The binder covers a stretch of β-sheet and its bordering loops on Immunity protein 10 from Thermomonospora, a surface where small hydrophobic side chains mix with glutamines and acidic residues. It is a 68-residue, three-helix minibinder, with helix 2 lying across the strands.

Target sequence: MVTPVAVLFHAEEVHVPPADDDDEIYVVAFGVSPQTAPPEGLCLQIQRDEDEEVRDGPQTLTGPCLVLDPGQRCHYQGVTDVRVGPGSVLIGLTAEAARTLEVPDDFAITYDPRTVDEETLRAGLARALAPLPIG

Starting binder, the first baseline: QSLIERLERADSYLRALASLVKELEGSDEEEARFLKRKIRAVLLRMARSGIISYSQYKEFSREIRRLR

Here is the predicted structure of the unmutated complex.
Amino acid sequence: MVTPVAVLFHAEEVHVPPADDDDEIYVVAFGVSPQTAPPEGLCLQIQRDEDEEVRDGPQTLTGPCLVLDPGQRCHYQGVTDVRVGPGSVLIGLTAEAARTLEVPDDFAITYDPRTVDEETLRAGLARALAPLPIG
Amino acid sequence: QSLIERLERADSYLRALASLVKELEGSDEEEARFLKRKIRAVLLRMARSGIISYSQYKEFSREIRRLR
Repeated sequence: MVTPVAVLFHAEEVHVPPADDDDEIYVVAFGVSPQTAPPEGLCLQIQRDEDEEVRDGPQTLTGPCLVLDPGQRCHYQGVTDVRVGPGSVLIGLTAEAARTLEVPDDFAITYDPRTVDEETLRAGLARALAPLPIG
Repeated sequence: QSLIERLERADSYLRALASLVKELEGSDEEEARFLKRKIRAVLLRMARSGIISYSQYKEFSREIRRLR
């Protein structure tokens, strides 16, 4: 039986760095403007410091970091499932990550498939969340 | 959005940054890792809002990463 997944928000912007991005931190982000979601908008970011994992050791404070703004809620690790469809990204979290970010354990972010190519988004998420397979 | 509203938005982001940087000064190493991620998130929001350029976002992000 398929359980309905709540839509967290409708992203007006999807930020995916170029495949050859050489920044020390790789970030994929989904955002909605303050006009649509007053007073400050809403933004979910997945931040990955690929060098930190080699340099710093233990994984409790390494790997993908989710940040939900406003409020700057932040949690390292905790993404268990990501599936990309046309116009939607389904994200599953551990209970701990969901609690910290104050979101459901499973949720969707919708987006306009004409503004970002599904394959481009999938590749960005795969890099940000490696080695998690992206569905 | 009027010019005043845009300036108030920028001021709000700068106040958020100042608060996070102040928390960073008193933080231990674990807290600092979270705070640096939160600061980066505000910086990206500023860049996506046009308050700073993406080049500036990248430059500031590198500087925040180097803080202890």

Every structure here, and every gain, loss or tie, is computed rather than measured.

## Variant 1: positions 37 and 62

Together, p.Arg37Lys and p.Arg62His in the binder are expected to lower affinity sharply. In the baseline, Arg37 on helix 2 contacts target Gln47, Cys65 and Tyr76 and pairs with target Glu52, while Arg62 on helix 3 pairs with target Asp23. The variant cannot be placed reliably, and neither mutation can be singled out.

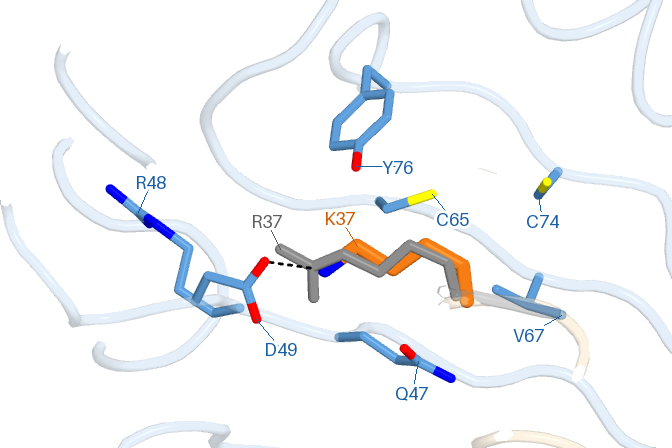
Binder p.Arg37Lys near target Gln47, Cys65 and Tyr76, with the old side chain gray, the new one orange and target residues blue. In every panel, a dashed line is a polar contact in that particular model; the text counts only contacts that most of the models share.

## Variant 2: position 41

Introduced into this binder, p.Ala41Val is a large predicted setback. Ala41, midway along helix 2, sits against target Val67 and makes a backbone hydrogen bond with target Gln45. No dependable pose emerges with valine, whose branched side chain probably crowds this close approach.

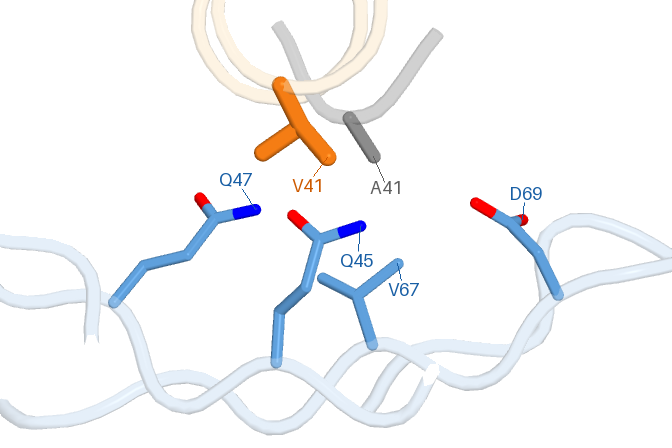
Binder p.Ala41Val near target Gln45 and Val67.

## Variant 3: positions 34 and 65

Honestly, the p.Phe34Pro, p.Arg65Gln mutant looks like a step backward in the prediction. Binder Phe34 rests on target Leu61, Cys74 and Tyr76, and binder Arg65 pairs with target Glu24 and Asp49. The variant's placement is uncertain. Proline may distort helix 2 and glutamine cannot form salt bridges, so either could be responsible.

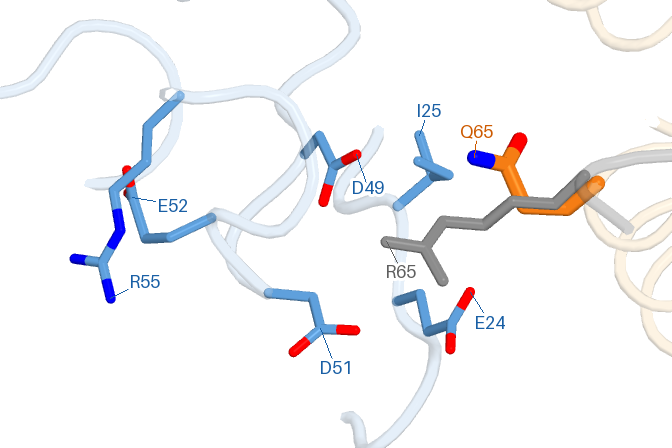
Binder p.Arg65Gln near target Glu24 and Asp49.

## Variant 4: position 44

The binder mutation p.Leu44Lys is expected to lower affinity greatly. Leu44, on helix 2, nestles among target His15, Val27 and Gln45. Lysine yields no trustworthy complex, plausibly because a charge is costly to bury there.

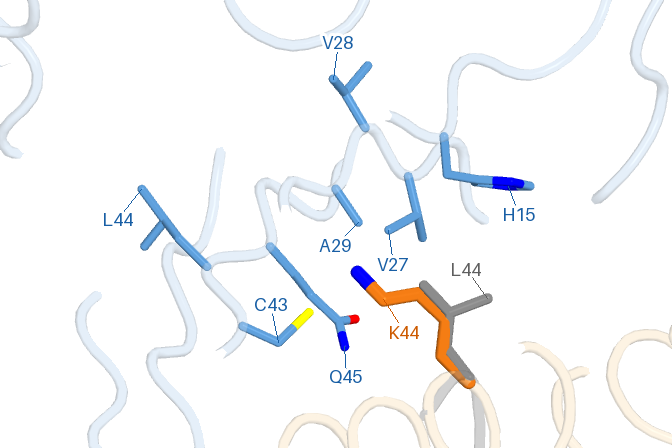
Binder p.Leu44Lys overlaid on the baseline pose, near target His15, Val27 and Gln45.

## Variant 5: position 44

In this binder, p.Leu44Ser is a major setback for computed binding. Again no convincing pose appears. Serine is small and uncharged, so the two results together suggest that the patch around target His15 and Val27 needs hydrophobic bulk.

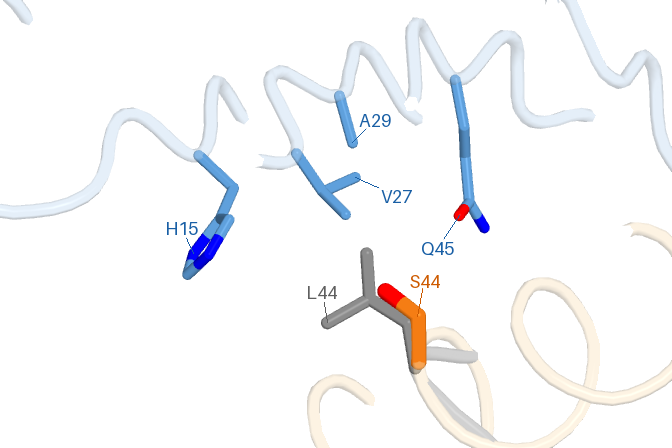
Binder p.Leu44Ser overlaid on the baseline pose, near target His15, Val27 and Gln45.

## Variant 6: positions 1, 41 and 54

The p.Gln1Thr, p.Ala41Ser, p.Tyr54Asn mutant looks like a wash in the model. Binder residue 1 only grazes target Gln35 either way. Ser41 keeps alanine's contacts and adds hydrogen bonds to target Gln45 and Asp69, while Asn54 loses tyrosine's contact with target His15. Gains and losses may cancel, but a small side chain does seem to fit at 41.

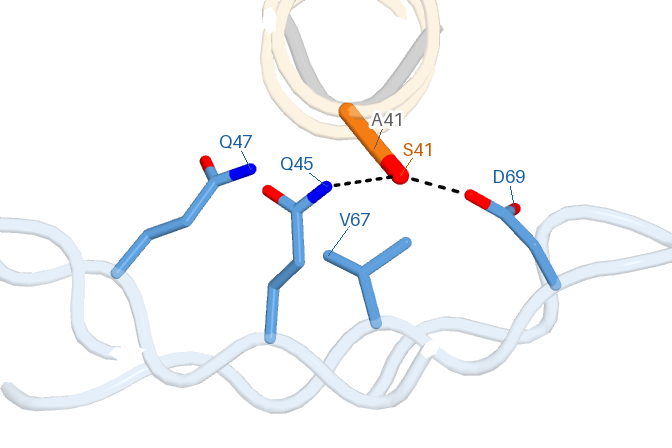
Binder p.Ala41Ser near target Gln45, Val67 and Asp69.

## Variant 7: position 33

In the binder, p.Arg33Lys is expected to leave affinity about intact. Lysine keeps this helix 2 position's salt bridges to target Glu52 and Asp56 and its packing on target Leu61, trading a hydrogen bond to the Leu61 backbone for one to target Gln59. Either long cation apparently serves. The baseline keeps arginine.

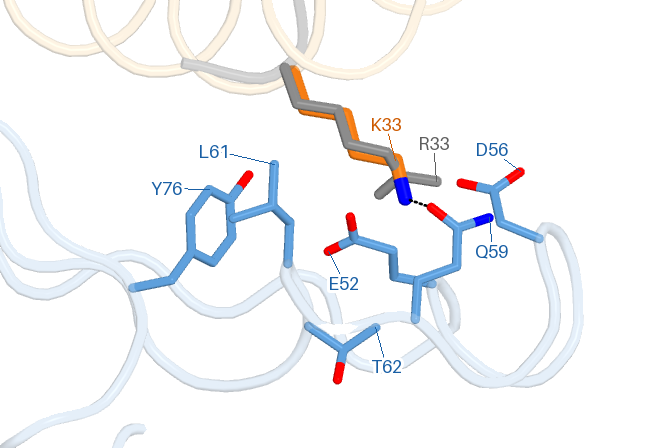
Binder p.Arg33Lys near target Glu52, Asp56, Gln59 and Leu61.

## Variant 8: position 37

Introduced into this binder, p.Ala is not a conservative replacement for arginine, and p.Arg37Ala is a large improvement for predicted binding. Alanine gives up the side-chain contacts with target Gln47, Glu52, Cys65 and Tyr76, keeping only the backbone hydrogen bond to Gln47. Meanwhile binder Arg40 gains a hydrogen bond to target Gln47, and binder Arg45 a salt bridge to target Asp69. Removing a bulky residue may let helix 2 settle better onto the sheet. This becomes the baseline.

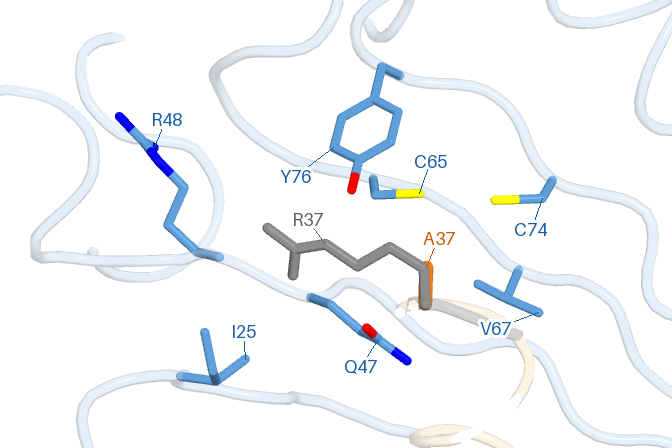
Binder p.Arg37Ala near target Gln47, Cys65 and Tyr76.

## Variant 9: positions 33 and 54

The p.Arg33Asp, p.Tyr54Val mutant looks like a long step backward in the prediction. Binder Arg33 now lies against target Leu61 and Tyr76, and binder Tyr54 against target His15. The variant finds no reliable pose. Aspartate could be repelled by the nearby target acids, though valine's share is unknown.

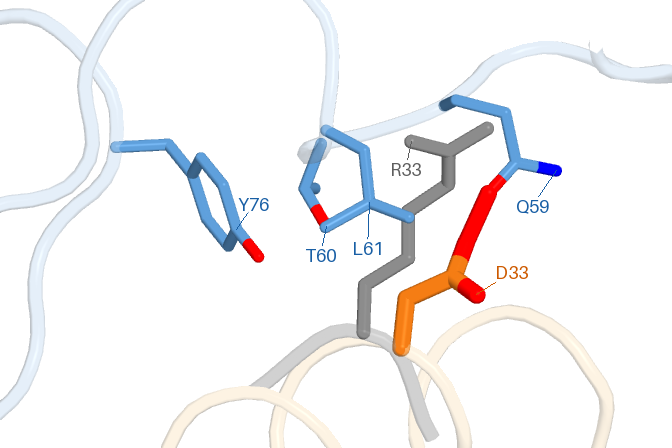
Binder p.Arg33Asp near target Leu61 and Tyr76.

## Variant 10: position 40

The binder mutation p.Arg40Gln is expected to lower affinity steeply. Arg40, on helix 2, lies along target Ile25 and hydrogen-bonds to target Gln47. With glutamine the complex is poorly defined, suggesting that arginine's reach or its charge matters on this acidic target.

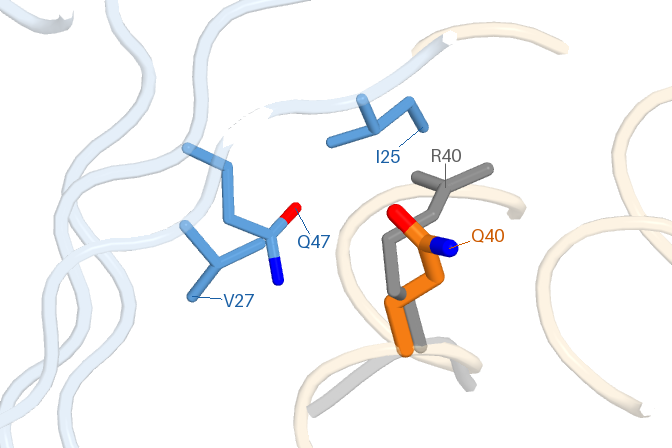
Binder p.Arg40Gln near target Ile25 and Gln47.

## Variant 11: position 1

In this binder, p.Gln1Lys is a neutral change for modelled binding. The N-terminal glutamine merely brushes target Gln35 and lysine makes no lasting contact, so little seems at stake. The baseline stands.

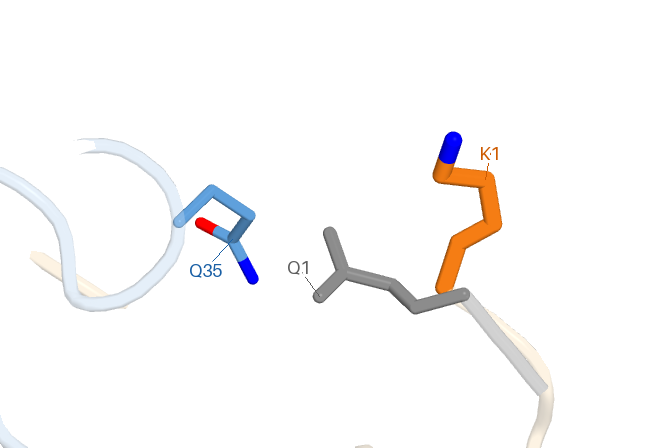
Binder p.Gln1Lys near target Gln35.

## Variant 12: positions 9, 34 and 48

Honestly, the p.Arg9Asn, p.Phe34Asn, p.Arg48Met mutant looks like a computed tie. Binder residue 9, on helix 1, swaps packing on target Pro34 for a hydrogen bond to target Gln35. Asn34 retains only target Cys74 among phenylalanine's partners. Met48 loses the salt bridge to target Glu13 but touches target Glu13, His15 and Ala29. None of the three original side chains appears indispensable, though the baseline keeps them.

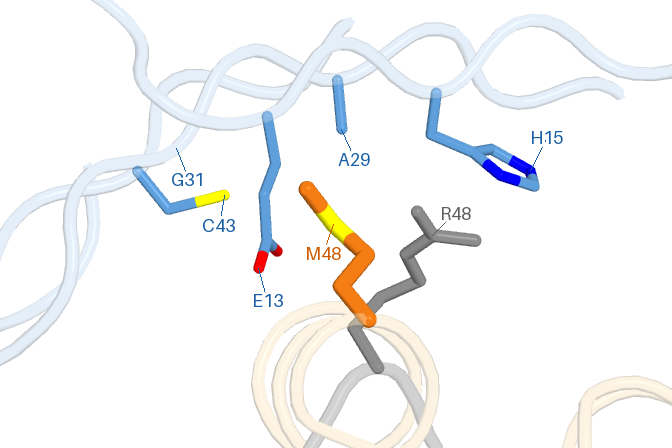
Binder p.Arg48Met near target Glu13, His15 and Ala29.

## Variant 13: positions 30, 33 and 40

Together, p.Glu30Val, p.Arg33Met and p.Arg40Tyr are expected to lower affinity heavily. Binder Glu30 and Arg33 both contact target Leu61, and Arg40 meets target Ile25 and Gln47. No credible pose remains. Losing Arg40 could suffice, judging by variant 10, but the other mutations may contribute.

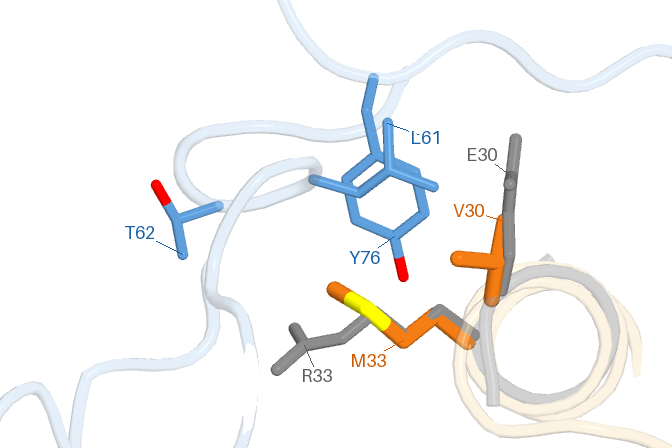
Binder p.Arg33Met and p.Glu30Val near target Leu61 and Tyr76.

## Variant 14: positions 33 and 66

Introduced together, p.Arg33Lys and p.Arg66His are an improvement for predicted binding. Lys33 reproduces arginine's contacts with target Leu61 and Tyr76. Near the end of helix 3, His66 packs against and hydrogen-bonds to target Glu24 where arginine had no stable partner, while binder Arg65 loses its salt bridge to that glutamate. The histidine contact is a plausible source of the gain, but is never tested alone. Both mutations enter the baseline.

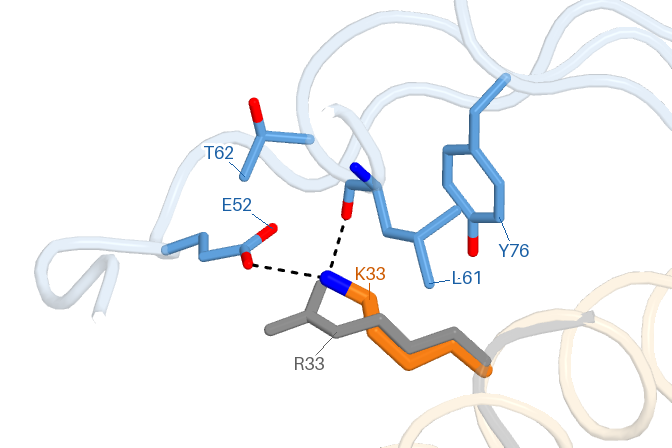
Binder p.Arg33Lys near target Glu52, Leu61 and Tyr76.

## Variant 15: positions 45 and 65

The p.Arg45Tyr, p.Arg65Lys mutant looks like a step down in the model. On helix 2, Tyr45 keeps target Cys43 but leaves target Asp69 and the Glu40 backbone for target Val32, Pro34, Gly41 and Pro70. Binder Lys65 pairs with target Glu24 and Asp51 as well as Asp49. These added contacts do not explain the decline, though losing a cation beside target Asp69 might.

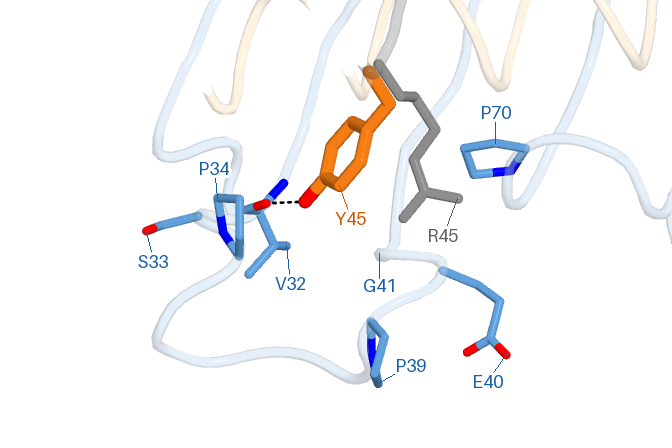
Binder p.Arg45Tyr near target Val32, Pro34, Gly41 and Pro70.

## Variant 16: positions 16, 30 and 34

Together, p.Ala16Arg, p.Glu30Asp and p.Phe34Glu are expected to raise affinity. On helix 1, alanine scarcely reaches target Gln72, whereas Arg16 hydrogen-bonds to it and to the target Gly71 backbone. Binder Asp30 still touches target Leu61, and Glu34 keeps target Cys74 and Tyr76 while releasing Leu61. The new hydrogen bonds may help, but credit cannot be divided. All three join the baseline.

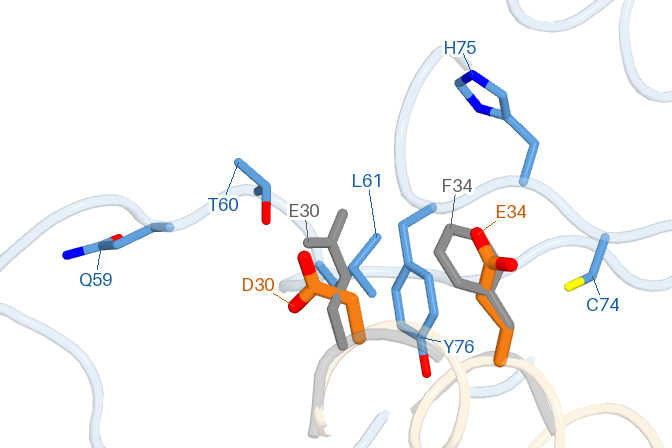
Binder p.Phe34Glu and p.Glu30Asp near target Leu61, Cys74 and Tyr76.

## Variant 17: positions 44 and 45

In this binder, p.Leu44Ile with p.Arg45Lys is a predicted setback. Ile44 keeps target His15 but loses target Gln45. Lys45 preserves the contact with target Cys43 and the salt bridge to target Asp69, but not arginine's hydrogen bonds to the target Val32 and Gly41 backbones. Shape may therefore matter here beyond hydrophobicity and charge.

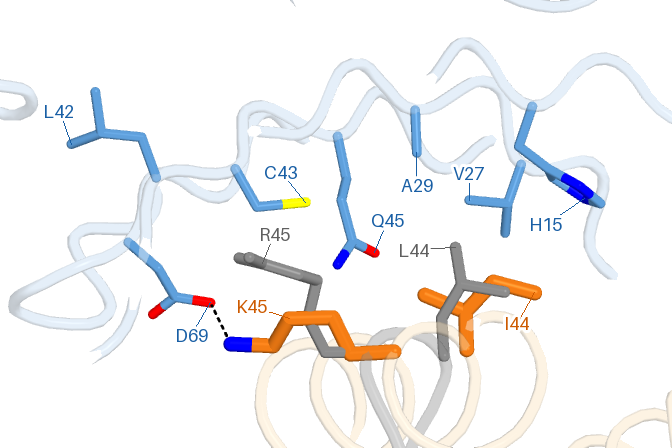
Binder p.Arg45Lys and p.Leu44Ile near target His15, Cys43, Gln45 and Asp69.

## Variant 18: positions 13, 34 and 45

The p.Tyr13His, p.Glu34Leu, p.Arg45Ala mutant looks like a step backward in the prediction. Binder residue 13 stays marginal, and Leu34 keeps glutamate's partners, target Cys74 and Tyr76. Ala45 loses every contact arginine made, and binder Arg16 shifts from target Gly71 and Gln72 to target Glu40. Removing Arg45 is the likeliest cause, though it is not isolated.

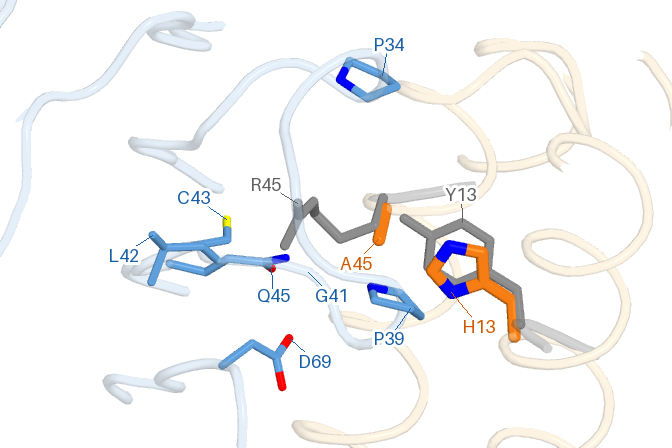
Binder p.Arg45Ala and p.Tyr13His near target Pro34, Pro39, Cys43 and Asp69.

## What this target wants

The best design is variant 16, predicted to bind far better than the start. It carries p.Ala16Arg, p.Glu30Asp, p.Arg33Lys, p.Phe34Glu, p.Arg37Ala and p.Arg66His.

Final binder: QSLIERLERADSYLRRLASLVKELEGSDEDEAKELKAKIRAVLLRMARSGIISYSQYKEFSREIRHLR

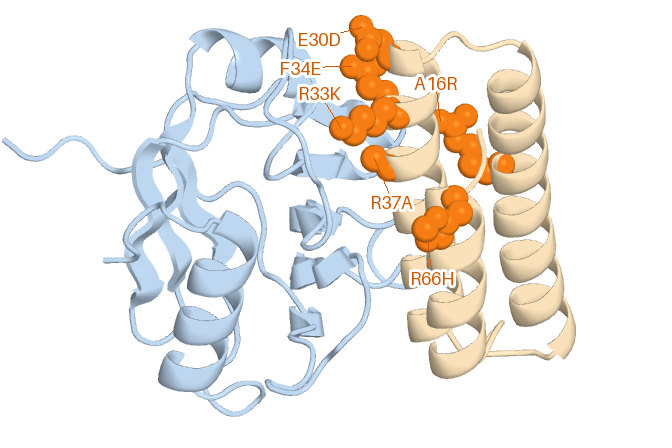
The final complex, target pale blue and binder pale orange, with side chains that differ from the start as orange spheres.

The predictions favor an interface carried by helix 2, with small residues where it meets the sheet: alanine at binder position 37, by target Gln47, and alanine or perhaps serine at 41, over target Val67. They favor leucine at 44 against target His15 and Gln45, and arginine at 40 across target Ile25 and Gln47. Less directly, they support arginine at 45, between target Asp69 and the neighboring loop backbones, and lysine or arginine at 33, by target Glu52 and Leu61.

At the edges, binder Arg16 and His66 add hydrogen bonds in favored combinations, and the cations of helix 3 meet target Asp23, Glu24 and Asp49. Binder positions 1, 9 and 48 seem permissive, and 34 needs no aromatic ring. The computed results argue against bulk at 37 or 41, polar or charged residues at 44, giving up Arg40 or Arg45 and, more tentatively, aspartate at 33 or proline within helix 2.